# Tuning a nanobody against orotate phosphoribosyltransferase

Our target was orotate phosphoribosyltransferase from unclassified Acidobacteriota.

Target sequence: MQFRERLKQVLCEKSVKRGSFVLSSGKTSNYYLDARLTTLDSEGALCTGMAVLEVLKTLQPYPKAIGGLTMGADPIVAVVAALSHQQALLNQGVGGQVGPPVSGFLVRKEPKKHGTQQYIEGWQGAPGDPVVIVDDVCTTGGSTLKAIEQAQRAGYRVIAAICLVDREEGGREAIEKHCPFYPLFTARELLAAPETKATSGAA

Starting nanobody, numbered sequentially along its chain: EVQLVESGGGLVQPGGSLRLSCVGSGRDFEYYVMGWYRQAPGQEPEFLARITYSGITEYADSVKGRFTISRDLAKSTVYLQMDYLKPEDTAVYYCNAELVARGLEAWGQGTQVTVSS

In silico complex, binder last:
């Protein structure tokens, strides 16, 4: 779609750096990826929220909420919630379906130290409520699986997981054991795009 | 209203294996997190394993690698496969179901496991 294509461009321009990198494991990587340079960019945030909403519109049942593990998911969750409400207020069915507003939740890395050891902040739902888990980058799937686990422990029905970029490091297989997985892009797809001339080090 | 019935306990020799079963029923049971605990006489209850409805598992360090939790949603049943049993594994084993966000919890009646020569 229009927002998905623009999102790809913003990711390639702001979030992907090509080169030779040595990882802590000793393996070499030919790229570096920081998706937050896109999700916290004013245009990147808008495109991300719109692209995620397009995926949500295809889901059955339609989700009541979207959430994910802090901090990579947080900008995405907030933008989707805001844009979904704006679309509902404006009754914007232009060129497609408009779903009901989607609320957001965040999953803590560590539980609250008081009360019930709660991991979830924000929206509170009922058993069986359909939710989507989102993350910015999927590697082995660990962050996404942590968020899925906590949503399931809260009683929610996790109907799908979404990520902006799948690095294709085993995360898809791990996540798909538990719910459908919808990466917006793969690292291979982003790296196959022609390099832009705007990669100067001027700043 | 969730009800749990355990089975599969008994007497086994050291190094042997047992499989415990827990059949559950009740409203929204499919969304409950299922787990196993044990309690030996004079000791505090010990968490062993838990599994979400989609199969995400957690194990206590004391049983990791020897015990395997699994779940068959179609049969409303959770299993605990126990391998390489030791005398220290002798206890009453309890099935547990919880829905943390609702403060709901159910326990089975327990099944005795005895590991002895």
């Amino acid at each position: 779609m229009q927002f998905r294509e623009r999102l790809k461009q913003v990711l390639c321009e702001k979030s992907v750096k090509r080169g030779s990198f040595v990882l802590s494991s000793g393996k070499t990587s030919n790229y570096y990826l920081d998706a937050r340079l896109t999700t916290l960019d004013s245009e990147g945030a808008l495109c991300t929220g719109m692209a995620v909403l397009e995926v949500l519109k295809t889901l059955q049942p339609y989700p009541k909420a979207i959430g994910g593990l802090t901090m990579g998911a947080d900008p995405i969750v907030a933008v989707v919630a805001a844009l979904s409400h704006q679309q509902a207020l404006l009754n914007q069915g232009v060129g497609g379906q408009v779903g009901p507003p989607v609320s957001g939740f965040l999953v803590r890395k560590e539980p609250k130290k008081h009360g019930t050891q709660q991991y979830i902040e924000g929206w509170q739902g009922a058993p069986g409520d359909p939710v989507v888990i989102v993350d910015d980058v999927c590697t082995t799937g660990g962050s996404t699986l942590k968020a899925i686990e906590q949503a399931q422990r809260a009683g929610y029905r996790v109907i799908a997981a979404i990520c902006l970029v799948d690095r294709e490091e085993g995360g898809r297989e791990a996540i798909e054991k538990h719910c459908p997985f919808y990466p917006l892009f793969t690292a291979r797809e982003l790296l196959a795009a022609p390099e832009t001339k705007a990669t100067s080090g001027a700043a | 209203e969730v009800q749990l019935v355990e089975s599969g306990g008994g007497l086994v020799q050291p190094g042997g294996s047992l499989r415990l079963s827990c059949v559950g029923s009740g409203r929204d049971f499919e969304y409950y997190v299922m787990g196993w605990y044990r309690q030996a006489p004079g000791q505090e209850p010990e968490f062993l394993a838990r599994i979400t409805y989609s199969g995400i598992t957690e194990y206590a360090d004391s049983v990791k690698g020897r015990f395997t939790i699994s779940r068959d949603l179609a049969k409303s049943t959770v299993y605990l496969q126990m391998d390489y049993l030791k005398p220290e594994d002798t206890a009453v084993y309890y099935c547990n179901a919880e829905l943390v966000a609702r403060g709901l919890e159910a326990w089975g009646q327990g099944t005795q496991v005895t590991v002895s020569s």

Every structure and outcome you will meet here was predicted by computer, with nothing measured at the bench.

## 1. T52H

We began in the binder's CDR2 with T52H, which was predicted to be very harmful. The threonine had rested against target Q152 and hydrogen-bonded to it. With histidine, no reliable complex emerged, perhaps because the ring needed more room than this spot offered.

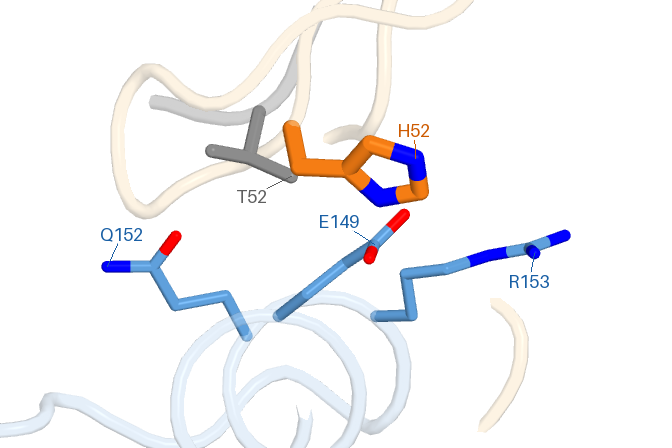
T52H overlaid on the earlier pose near target E149, Q152 and R153, with the old side chain gray, the new one orange and target residues blue. Throughout, dashed lines are the polar contacts of just the one model drawn; a bond that most other predictions lack is treated as absent in the text.

## 2. S54D

Two residues along, S54D was also predicted to do great harm. The serine had hydrogen-bonded to target Q152 and H178, and the aspartate variant could not be placed with confidence. A carboxylate normally cannot donate a hydrogen bond as a hydroxyl can, which may have mattered.

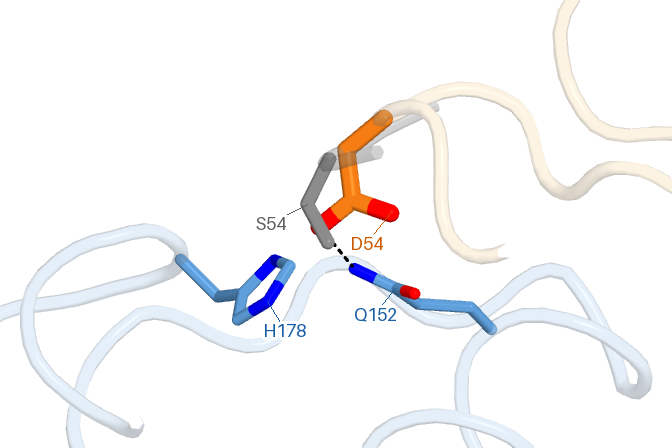
S54D beside target Q152 and H178.

## 3. I56H

Still in CDR2, I56H came out as severely harmful in the prediction. Isoleucine had lain against target I148, E149 and H178. Histidine left the binding arrangement uncertain, and I suspect a flat, polar ring was a poor substitute for branched hydrocarbon.

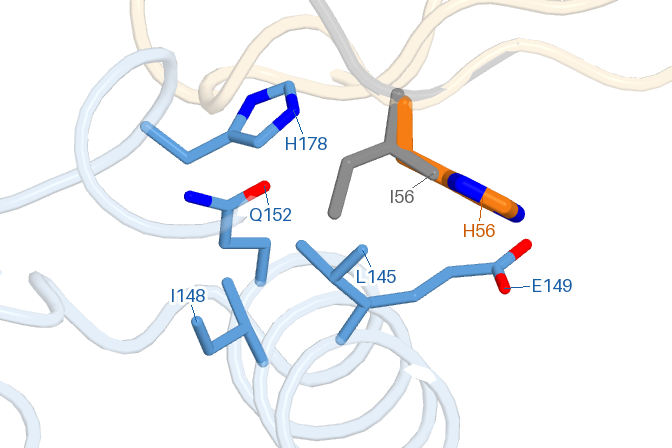
I56H overlaid on the earlier pose near target I148, E149 and H178.

## 4. R50S

The CDR2 substitution R50S was predicted to be harmless, though no improvement, so the incumbent, our best design so far, stayed. The arginine had pressed against target R153 despite their like charges. Serine hydrogen-bonded to R153 instead, while that residue's salt bridge moved from binder E98 to E58. Gains and losses apparently balanced.

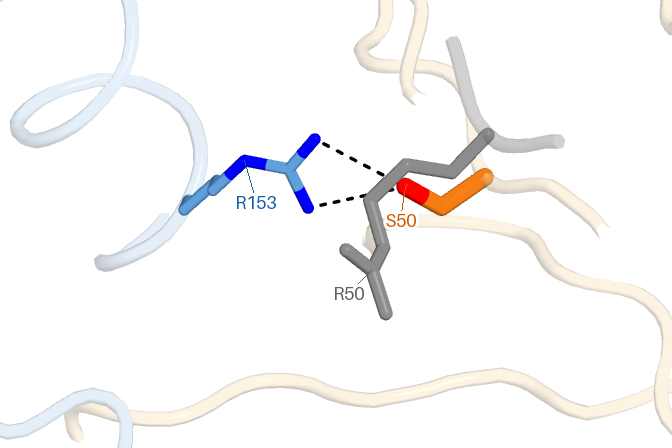
R50S beside target R153.

## 5. D28G

Over in CDR1, D28G was predicted to be harmful. Aspartate had leaned on target P127, whereas glycine kept no lasting contact. Either that loss or a more flexible loop could have been responsible.

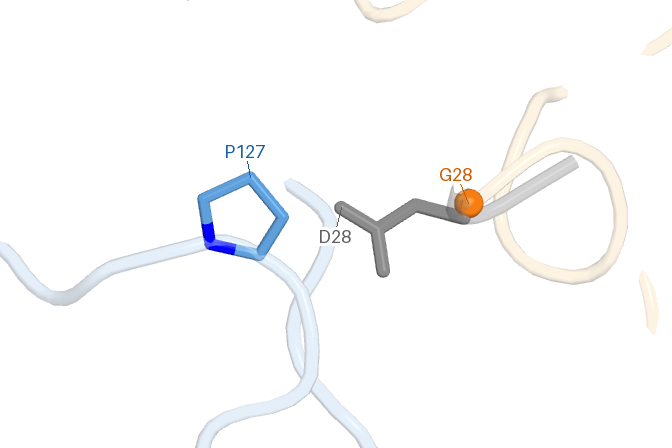
D28G beside target P127.

## 6. G55Q/E98Y

This step paired substitutions in CDR2 and CDR3, G55Q/E98Y, and the prediction found them very harmful. Binder G55 had only grazed target H178, while binder E98 had formed the salt bridge to target R153. No dependable pose remained. Tyrosine could not supply the charge and glutamine may have strained the loop, but we could not apportion the blame.

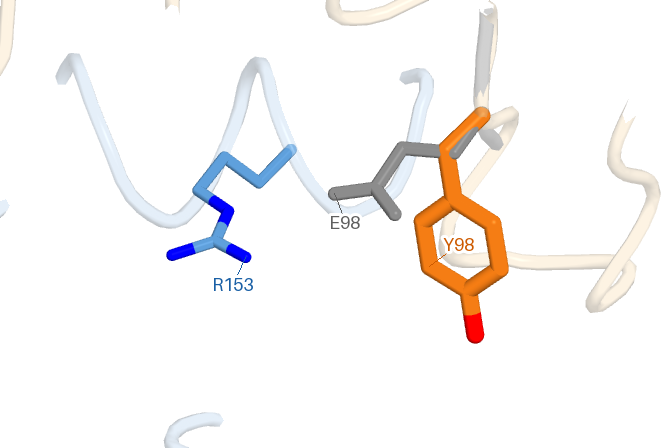
E98Y overlaid on the earlier pose beside target R153.

## 7. S54F

Back in CDR2, S54F was predicted to be deeply harmful. Phenylalanine had no hydroxyl to continue the serine's bonds to target Q152 and H178, and the modelled complex became unreliable. The bulky ring probably crowded the site as well.

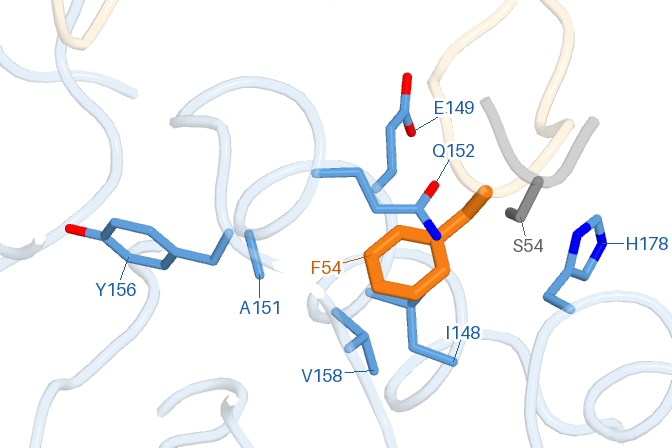
S54F overlaid on the earlier pose near target I148, Q152 and H178.

## 8. Y53W

Next door, the forecast for Y53W was serious harm. Tyrosine had lain along target Q152 and hydrogen-bonded to the backbone of target Y156 and V158. Tryptophan gave no convincing pose, plausibly because its larger ring system could not fit while presenting a polar group to that backbone.

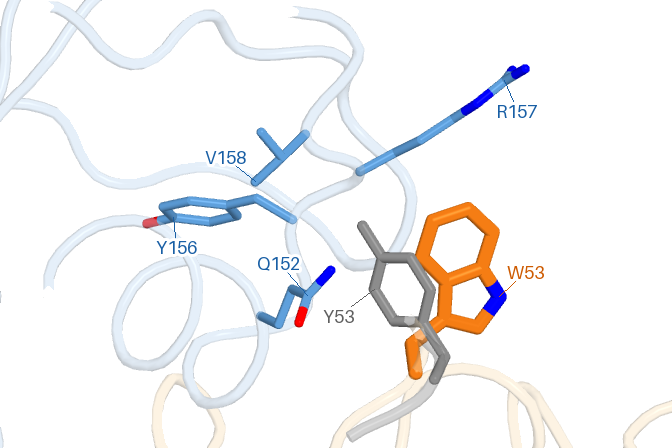
Y53W among target Q152, Y156, R157 and V158.

## 9. S54T

Then came S54T, predicted to be harmful, though less so than the earlier substitutions there. Threonine preserved the hydrogen bonds to target Q152 and H178 and added packing against Q152. Keeping the hydroxyl seemingly preserved the pose, but the contacts did not explain the decline.

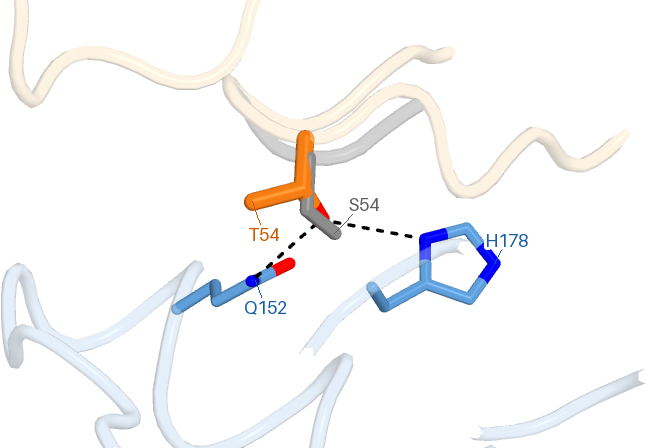
S54T beside target Q152 and H178.

## 10. I56Y

I56Y was predicted to be highly harmful. Where isoleucine had nestled against target I148, E149 and H178, tyrosine yielded no trustworthy arrangement. As with histidine, an aromatic ring seemed the wrong shape.

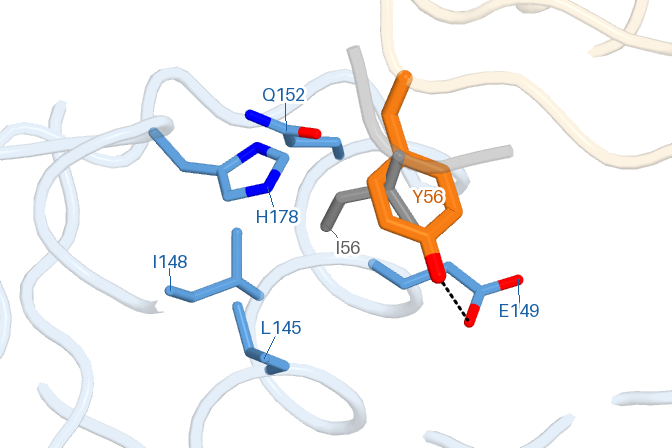
I56Y near target I148, E149 and H178.

## 11. I56P

At the same position, I56P was likewise predicted to do heavy harm, again leaving the complex unresolved. Proline has less reach toward target I148, E149 and H178, and it constrains the backbone. Being nonpolar was apparently not enough, so the starting design remained the incumbent.

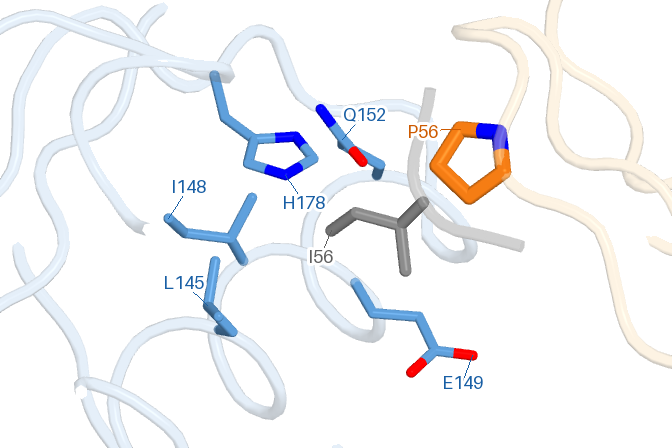
I56P near target I148, E149 and H178.

## 12. Y53Q

Y53Q was predicted to be helpful, and it gave us a new incumbent. Glutamine still lay against target Q152, but bonded to that residue's backbone in place of the tyrosine's partners, Y156 and V158. Elsewhere, binder Y31 traded target R157 for P127, and binder V100 gained packing on target R153. A slimmer, flexible polar side chain may have let the loops settle better.

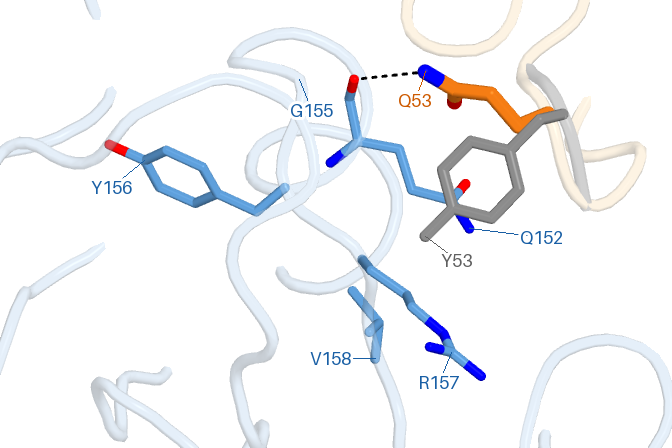
Y53Q among target Q152, Y156 and V158.

## 13. S54T

With Q53 in place, S54T came up again and was now predicted to be harmless, without displacing the incumbent. As before, threonine kept the bonds to target Q152 and H178 and added packing on Q152. Notice that the same local contacts gave a different outcome, so its cost seemed to depend on its neighbors.

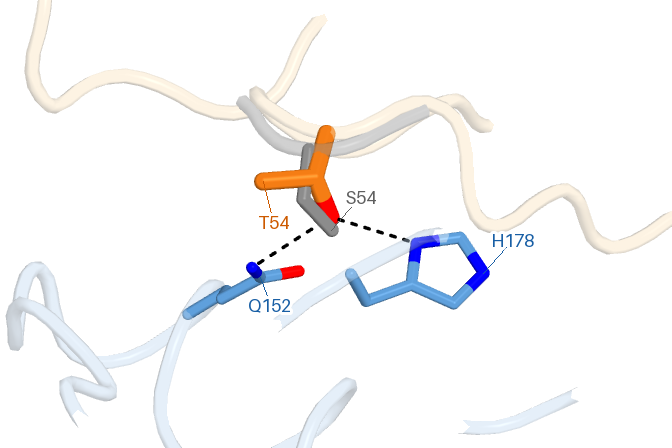
S54T beside target Q152 and H178.

## 14. D28E/V33T

The CDR1 pair D28E/V33T proved helpful in the prediction, and we carried both forward. By then binder D28 had no persistent contact, and the longer glutamate reached target P127. Threonine lay against target R153 just as valine had, while binder Q53 shifted its backbone partner from target Q152 to Y156. Extra reach or a more polar neighbor for R153 could have helped, but neither substitution was tested alone.

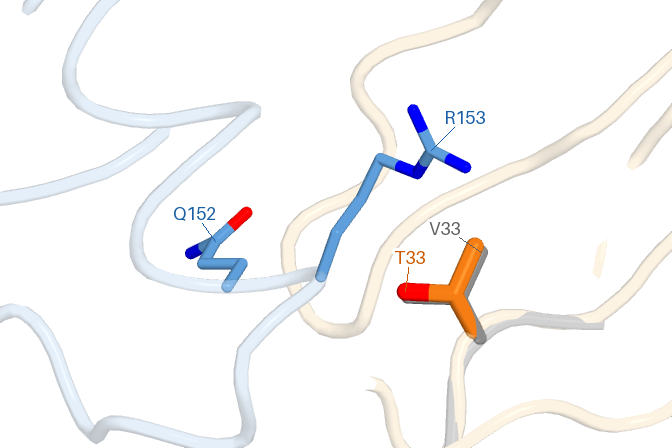
V33T beside target Q152 and R153.

## 15. R50N

For R50N, the predicted effect was harmful, and we kept arginine. Like serine earlier, asparagine hydrogen-bonded to target R153, whose salt bridge again passed from binder E98 to E58. This time binder T33 also lost its contact with R153, and binder T52 gained one there while losing target E149. Those losses may have tipped the balance; relieving a like-charge contact was no guarantee of improvement.

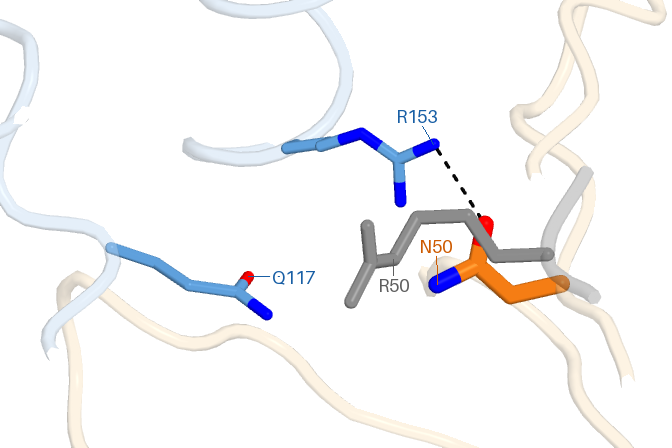
R50N near target Q117 and R153.

## 16. L99I

In CDR3, L99I was predicted to be helpful and joined the incumbent. Leucine had been touching only target P127, while isoleucine also met A154 and G155. Binder Q53 regained its bond to the backbone of target Q152 as well. Branching closer to the main chain probably suited this patch of small residues.

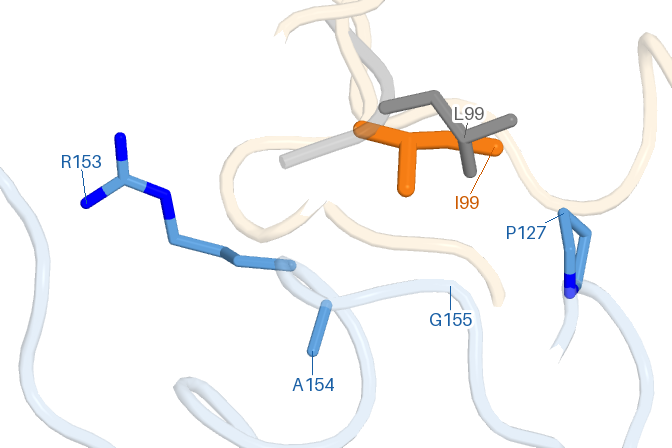
L99I among target P127, A154 and G155.

## 17. T52S/Q53Y

The CDR2 combination T52S/Q53Y was predicted to be very harmful and was dropped. Serine kept the hydrogen bond to target Q152 but lost threonine's packing on E149. Tyrosine resumed its bonds to the backbone of target Y156 and V158, and binder Y31 lost touch with target P127 and G155. Undoing Y53Q likely contributed, although we could not separate it from the loss of threonine's methyl group.

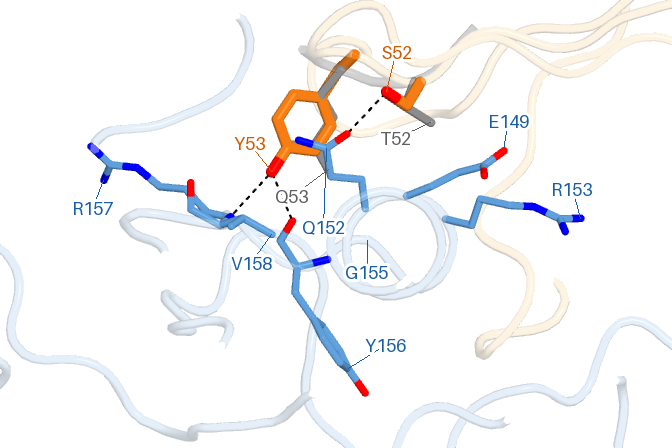
T52S/Q53Y near target E149, Q152, Y156 and V158.

## What the target asked of a binder

So the best design carried D28E/V33T/Y53Q/L99I. It was predicted to be far better than the start, with a confidently modelled interface.

Final sequence: EVQLVESGGGLVQPGGSLRLSCVGSGREFEYYTMGWYRQAPGQEPEFLARITQSGITEYADSVKGRFTISRDLAKSTVYLQMDYLKPEDTAVYYCNAEIVARGLEAWGQGTQVTVSS

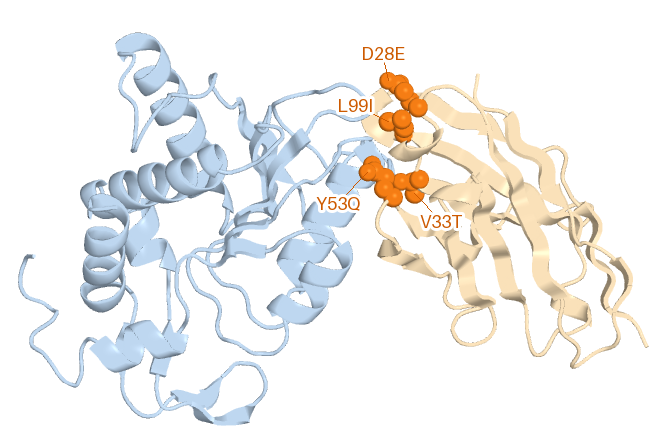
The whole final complex, with the target pale blue, the binder pale orange and the side chains that differ from the start as orange spheres.

What should you take away? The predictions favored a compact CDR2 against the target's helices. That meant threonine at binder position 52 and serine at 54 to hydrogen-bond with target Q152, the serine also engaging H178. It also meant glutamine at 53 to reach the target backbone, and isoleucine at 56 to cover target I148, E149 and H178.

Around target R153, the favored design kept binder R50, the salt bridge from E98 and a backbone hydrogen bond from V100. Toward target P127 and G155, it used binder Y31 and the branched, nonpolar I99. The predictions also favored E28 and T33 as a pair, though E28 was not among the final contacts.

Above all, the predictions argued against histidine at binder position 52, tryptophan at 53, aspartate or phenylalanine at 54, and aromatic rings or proline at 56. Glycine at 28 and asparagine at 50 carried smaller costs. Here, the predicted gains came from subtle reshaping and from a slimmer polar side chain.